User: The target is a zinc ribbon domain-containing protein from an unclassified Clostridium.

Target sequence: MNLNRKCFFCGTRYHYCPSCPDDELKPVWHVLFCKETCKQMDKILSDHTFKKIADAEAYAALSALTYDLDKIDNPDNVRHIKEILASHKTKKTPQKTPDATASEKQ

Starting nanobody, numbered sequentially along the chain: EVQLVESGGGLVQPGGSLRLSCVGSGRYILRMDMGWYRQAPGQEPEFLARISYAGSAKYADSVKGRFTISRDLAKSTVYLQMDYLKPEDTAVYYCNANMSEYGLSAWGQGTQVTVSS

Predicted structure:
């Protein structure tokens, strides 16, 4: 009976007790997140929401992480990830004008 | 998208106590720092207390030892316990949520606290 918290990003229940000896040295972000990947993905999504990074940057940052969408029990976060992934697929093909200088070897 | 609703204000005798509540909503509300300010008529707003999501609290010197801020993350609620109230504590009390990383700030509508015999 130790799962006293729900991850803000993925909804997974977990244990964190900052006043307990086992947990007092753990990083304080465990108040909201079950694991570092969830903290990192939350930062990427919030940066994207508040326009600190564009679609391409968000796509690259998410692609550098390993995660399982089926294990994220947060509809807003799942929808947002899917939107970022879809934006890259739909926009990647039309960028041809700048390639006139860089694509000599193809 | 952040909305804050204060409650718990009212009339109280000197030396009495009140507990203010602030319920917050919004997608990122749990990542915001939350706090309390007050403003009496004709005065500048005064910072009282702030609490991070991790539970780190900071207090203005004028209320340290009398006021206690606390946060219930599960209810998205922040509280201000006010003890040993004095007539000079009479003011409108405002809840604030702040995410300075993004320049985001939100305020509640305010709740009146009156300390009078």
């Amino acid at each position: 009976m130790n799962l006293n918290r729900k991850c803000f990003f993925c909804g997974t229940r977990y244990h964190y007790c900052p006043s307990c000896p086992d947990d007092e040295l753990k990083p304080v972000w465990h108040v909201l997140f079950c694991k570092e990947t969830c903290k990192q993905m939350d930062k990427i999504l919030s940066d994207h929401t508040f326009k600190k990074i564009a679609d391409a940057e968000a796509y690259a940052a998410l692609s550098a992480l390993t995660y399982d969408l089926d294990k994220i029990d947060n509809p807003d976060n799942v929808r947002h990830i899917k939107e970022i992934l879809a934006s890259h697929k739909t926009k990647k093909t039309p960028q041809k004008t700048p390639d006139a200088t860089a694509s000599e070897k193809q | 998208e952040v909305q804050l609703v204060e409650s718990g204000g009212g009339l109280v005798q000197p030396g009495g106590s009140l507990r203010l509540s602030c319920v917050g909503s919004g997608r990122y509300i749990l990542r915001m720092d939350m706090g309390w300010y007050r403003q009496a008529p004709g005065q500048e707003p005064e910072f009282l207390a702030r609490i991070s999501y991790a539970g780190s609290a900071k207090y203005a010197d004028s209320v340290k030892g009398r006021f206690t801020i606390s946060r219930d993350l599960a209810k998205s609620t922040v509280y201000l316990q006010m003890d040993y109230l004095k007539p000079e504590d009479t003011a409108v009390y405002y809840c604030n949520a702040n995410m300075s990383e993004y320049g985001l700030s939100a305020w509640g509508q305010g709740t009146q606290v009156t300390v009078s015999s």

Model: Every structure and effect on binding described here is computed, not measured.

User: The binder's Tyr28 touches target Phe8, Ser46, Thr49 and Phe50, and its Tyr102 touches target Ser46, Asp47, Phe50 and Lys52. With arginine in place of both, does it bind more or less avidly?

Model: Far less avidly, the predictions suggest. No reliable binding position emerges. Arginine probably fits these ring contacts poorly, though neither replacement can be blamed alone.

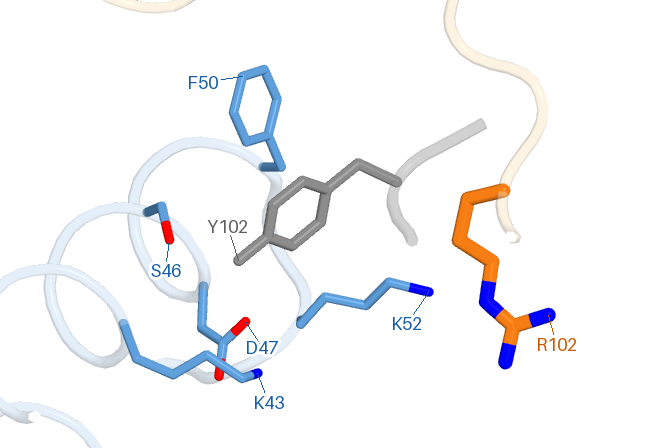
Arginine in place of Tyr102, overlaid on the earlier pose near target Asp47 and Phe50, with the old side chain gray, the new orange and target residues blue. Only one of the repeated predictions is pictured each time, with dashes for its possible hydrogen bonds; some don't hold up in repeat predictions, and the text doesn't count them.

User: The binder's Ala54 rests against target Val28. How is binding affected by glycine in its place?

Model: Very negatively, as modelled. Glycine hardly reaches target Val28, and the binder's Arg27 and Tyr28 also lose contacts. The methyl group probably helps seat the binder on this hydrophobic spot.

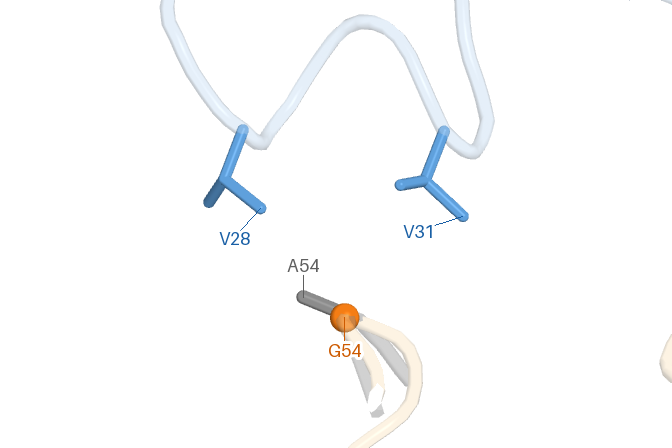
Glycine in place of Ala54, beside target Val28 and Val31.

User: Is complex formation favoured or disfavoured by that same glycine plus tryptophan in place of Leu30, which touches target Phe8?

Model: Strongly disfavoured, by prediction. Tryptophan spreads across target Phe8, Leu32, Phe33 and Asp42, but glycine again only grazes target Val28. Since glycine is damaging alone, tryptophan's own effect is unclear.

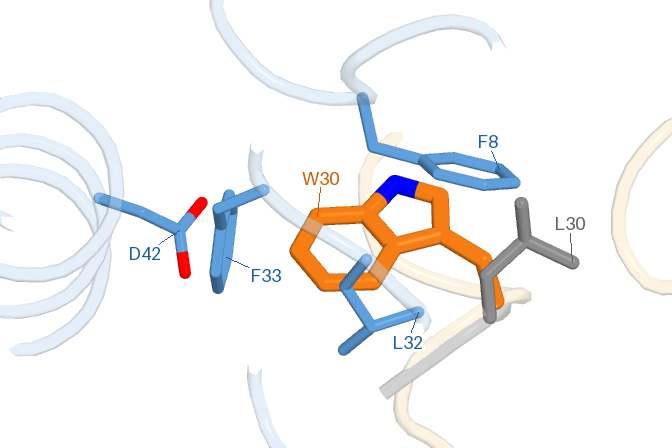
Tryptophan in place of Leu30, beside target Phe8, Leu32, Phe33 and Asp42.

User: What follows from valine in place of Ala54, next to target Val28, and serine in place of Asn98, which has no lasting target contact?

Model: Predicted binding becomes stronger, and this variant becomes the running best. Valine lies against target Val28, while serine makes no stable contact. The binder's Leu30 gains target Leu32, and its Tyr53 loses target Val31. A larger hydrophobic group at 54 plausibly helps, though serine may contribute.

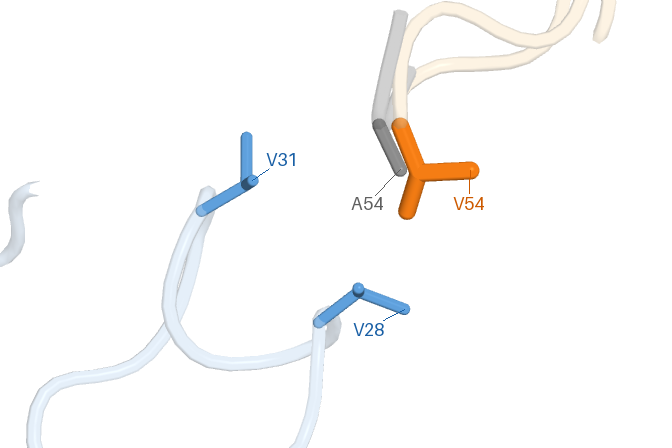
Valine in place of Ala54, beside target Val28 and Val31.

User: The binder's Val54 touches target Val28, and its Met99 grazes target Phe50. With serine in place of Val54 and leucine in place of Met99, does it bind more or less avidly?

Model: Much less avidly, it seems from the model, which cannot place this variant confidently. Small, polar serine probably suits the hydrophobic spot poorly, but leucine could also be responsible.

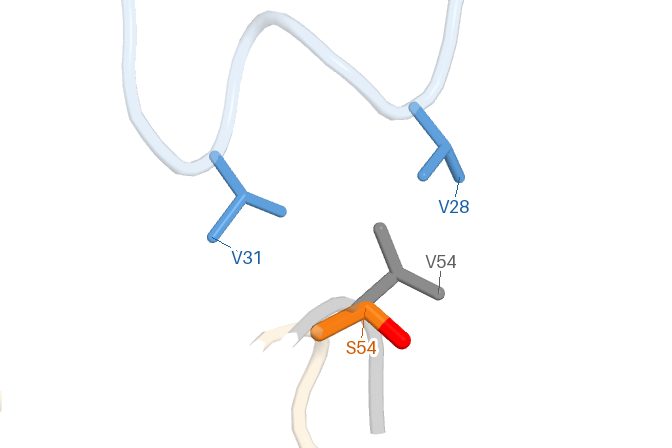
Serine in place of Val54, beside target Val28 and Val31.

User: How is binding affected by leucine in place of Tyr28, which hydrogen-bonds to target Thr49, and glutamine in place of Leu30, which touches target Phe8 and Leu32?

Model: Very negatively, by prediction, with no dependable arrangement of the complex. Losing the ring at 28, putting a polar group against hydrophobic residues at 30, or both could explain it.

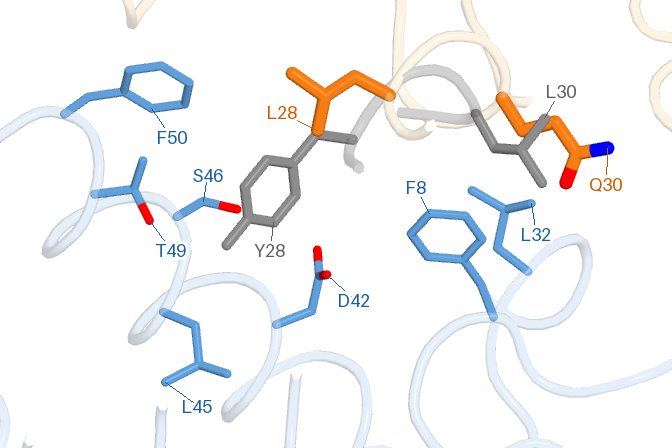
Leucine in place of Tyr28 and glutamine in place of Leu30, near target Phe8, Leu32, Thr49 and Phe50.

User: The binder's Glu101 forms a salt bridge with target Lys43 near the like-charged Asp47, and its Tyr102 hydrogen-bonds to target Ser46 and Asp47. Is complex formation favoured or disfavoured by histidine in place of Glu101 and isoleucine in place of Tyr102?

Model: Heavily disfavoured in the model, and the binder's placement is uncertain. Isoleucine cannot reproduce tyrosine's side-chain hydrogen bonds, a likely cost, although losing the acidic partner for target Lys43 may matter too.

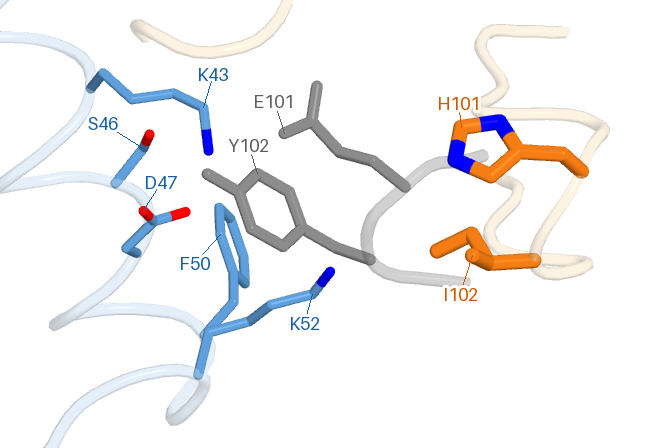
Isoleucine in place of Tyr102 and histidine in place of Glu101, overlaid on the earlier pose near target Lys43, Ser46 and Asp47.

User: What consequence does tyrosine have in place of Leu30, which lies against target Phe8 and Leu32?

Model: Computed binding becomes stronger, and tyrosine joins Val54 and Ser98 in the running best. It keeps both contacts, adds target Phe33 and Asp42, and hydrogen-bonds to that aspartate. Target Phe8 now meets the binder's framework Leu73 instead of its Arg31. A ring tipped with a hydroxyl seems well matched to a hydrophobic patch with an acidic edge.

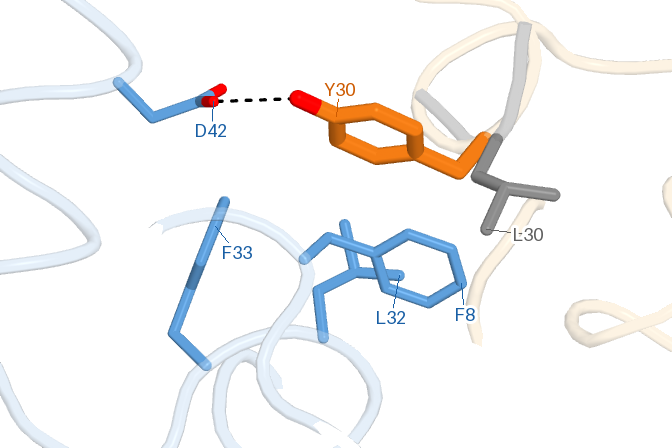
Tyrosine in place of Leu30, beside target Phe8, Leu32, Phe33 and Asp42.

User: The binder's Tyr28 now hydrogen-bonds to the target's Thr49 and Ser46 backbone. With phenylalanine there and aspartate in place of Glu101, the partner of target Lys43, does it bind more or less avidly?

Model: Apparently neither; predicted binding looks about the same, so the running best stays. Phenylalanine loses the hydrogen bonds but touches target Asp42, Leu45, Ser46, Thr49 and Phe50. Aspartate loses the salt bridge while keeping a backbone hydrogen bond to target Lys52. The lost interactions appear dispensable, or offset by the wider packing.

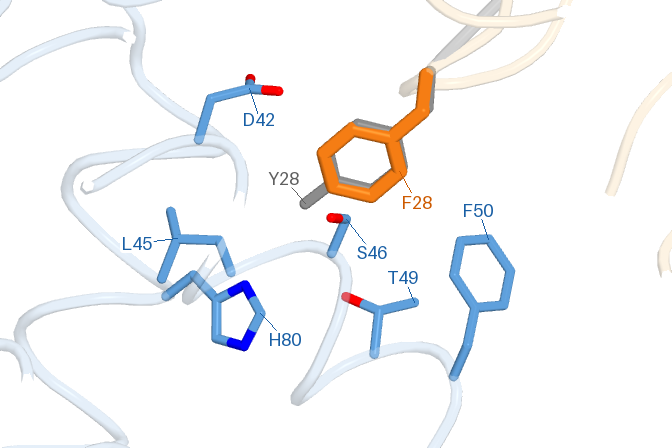
Phenylalanine in place of Tyr28, beside target Leu45, Ser46, Thr49 and Phe50.

User: How is binding affected by phenylalanine in place of Tyr30, which hydrogen-bonds to target Asp42?

Model: Very negatively, as computed. The ring still meets target Phe8, Leu32 and Phe33 but no longer Asp42, and the binder's Tyr28 loses its bond to the target's Ser46 backbone. Only a hydroxyl is removed, so its hydrogen bond probably matters greatly in anchoring this ring.

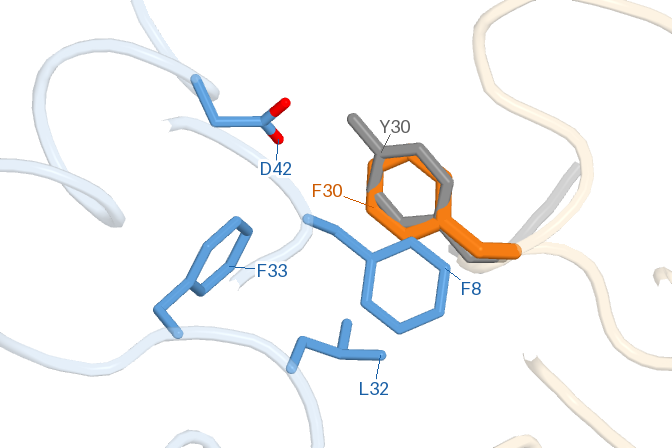
Phenylalanine in place of Tyr30, beside target Phe8, Leu32, Phe33 and Asp42.

User: Is complex formation favoured or disfavoured by leucine in place of that same Tyr30, plus threonine in place of Val54, which now touches target Val28 and Val31?

Model: Disfavoured, the model indicates. Leucine retains only target Phe8 and Leu32, threonine retains only target Val28, and the binder's Leu73 loses its contacts. Reduced packing and the missing bond to target Asp42 are likely costs. The contacts don't explain why the drop is milder than with phenylalanine at 30.

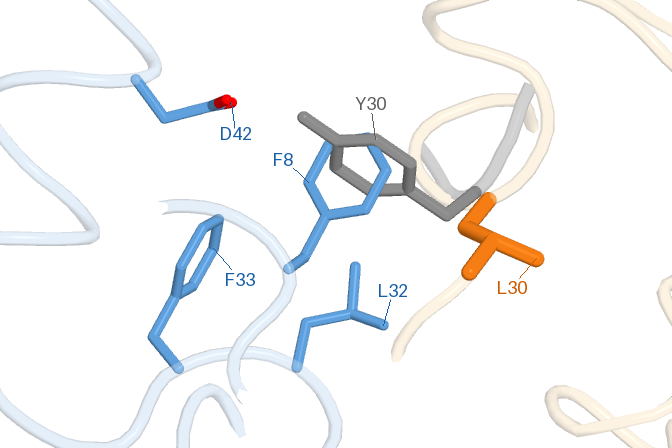
Leucine in place of Tyr30, beside target Phe8, Leu32, Phe33 and Asp42.

User: What follows from glutamine in place of Tyr28, which covers target Ser46, Thr49 and Phe50, and serine in place of Tyr53, which touches target Leu32?

Model: Predicted binding becomes much weaker. Glutamine holds only target Phe50, serine skims target Val31 and Leu32, and the binder's Tyr102 loses hydrogen bonds. Removing the ring at 28 may unsettle the neighbouring contacts, though this variant doesn't separate the replacements.

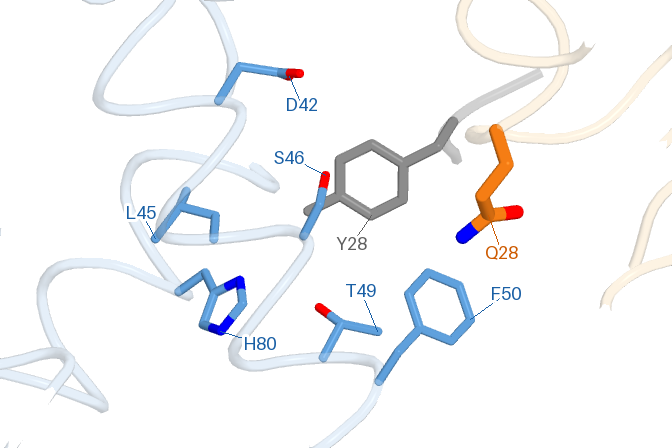
Glutamine in place of Tyr28, beside target Ser46, Thr49 and Phe50.

User: With phenylalanine in place of Tyr53, against target Leu32, and aspartate in place of Leu104, against target Phe50, does the binder bind more or less avidly?

Model: Apparently neither; modelled binding is essentially unchanged, and neither replacement is kept. Each new residue touches the same partner as the old one, suggesting that neither the hydroxyl at 53 nor a hydrophobic group at 104 is essential.

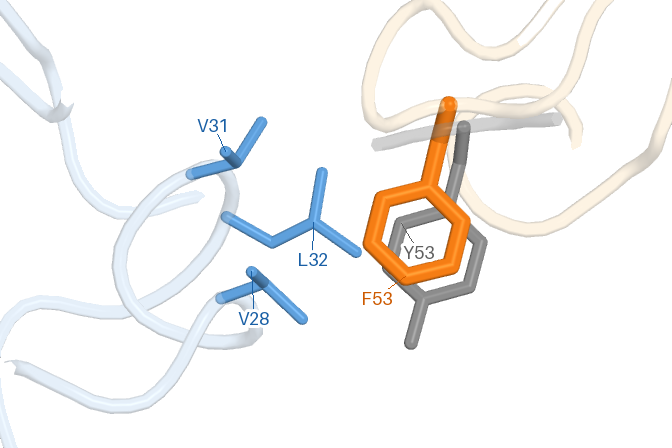
Phenylalanine in place of Tyr53, beside target Val28, Val31 and Leu32.

User: How is binding affected by isoleucine alone in place of Tyr28, over target Ser46, Thr49 and Phe50?

Model: Very negatively, by prediction, and no convincing complex emerges. Hydrophobicity alone seems insufficient here: a short, branched side chain probably cannot cover this stretch of target helix as a flat ring does.

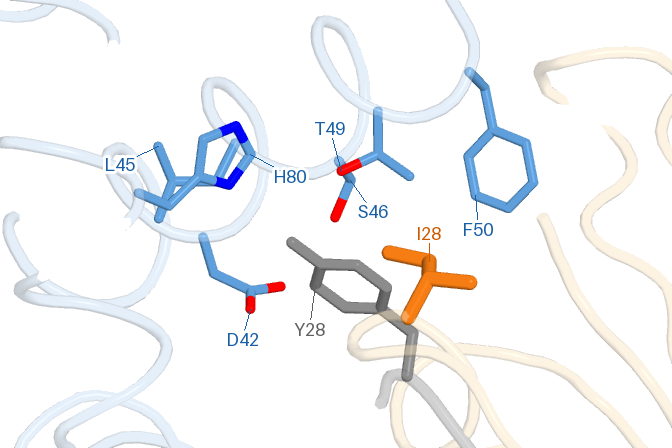
Isoleucine in place of Tyr28, beside target Ser46, Thr49 and Phe50.

User: Is complex formation favoured or disfavoured by tryptophan in place of Tyr28, on that same helix, and asparagine in place of Tyr53, against target Leu32?

Model: Favoured, as modelled, and both enter the running best. Tryptophan covers target Leu45, Ser46, Thr49 and Phe50 without tyrosine's hydrogen bonds, and the binder's Met99 settles against target Phe50. Asparagine only brushes target Val31 and Leu32. The broader ring is a plausible source of the gain, but its effect is not isolated.

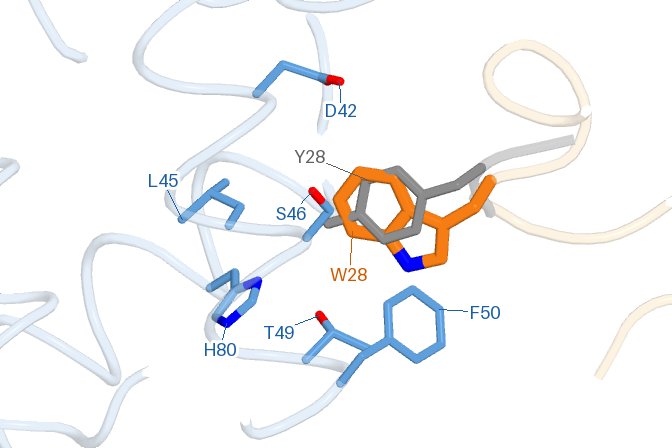
Tryptophan in place of Tyr28, beside target Leu45, Ser46, Thr49 and Phe50.

User: The binder's Arg27 touches target Asp76 and hydrogen-bonds to target Asn77 and His80. What consequence does tyrosine have there, together with leucine in place of Tyr102, which bonds to target Ser46 and Asp47?

Model: Binding is expected to become far weaker, so the running best stands. The variant has no trustworthy binding position. Both replacements probably disrupt hydrogen bonds, and their shares of the loss are unknown.

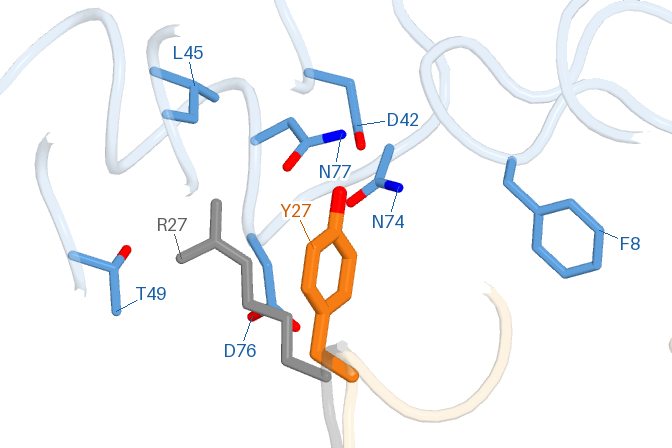
Tyrosine in place of Arg27, overlaid on the earlier pose near target Asp76 and Asn77.

User: Which design is best overall?

Model: It carries Trp28, Tyr30, Asn53, Val54 and Ser98, with a confidently modelled interface and far better predicted binding than the starting nanobody.

Its sequence: EVQLVESGGGLVQPGGSLRLSCVGSGRWIYRMDMGWYRQAPGQEPEFLARISNVGSAKYADSVKGRFTISRDLAKSTVYLQMDYLKPEDTAVYYCNASMSEYGLSAWGQGTQVTVSS

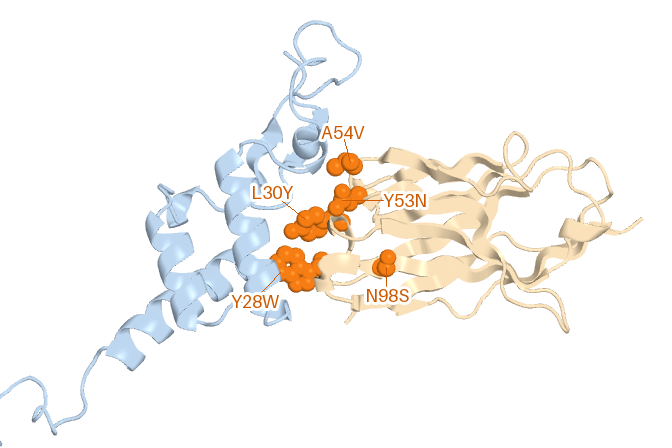
The whole final complex, with the target pale blue, the binder pale orange and side chains that differ from the start as orange spheres.

User: What does this target want from a binder?

Model: The predictions favour two aromatic residues in the binder's CDR1. Position 28 wants a ring against the target helix from Leu45 to Phe50, with tryptophan in the best design and no apparent need for a hydroxyl. Position 30 wants tyrosine, whose ring meets target Phe8, Leu32 and Phe33 while its hydroxyl reaches target Asp42. At binder position 54, a compact hydrophobic residue such as valine suits target Val28 and Val31.

They also favour keeping the binder's Tyr102 and Arg27, although both change only alongside other replacements. Its Arg31, never varied, pairs with target Asp42. Binder positions 53, 101 and 104 look more tolerant. The replacements to avoid, on these predictions, are non-aromatic residues at 28, phenylalanine at 30, glycine at 54 and, less certainly, polar residues at 54 or loss of the tyrosine at 102.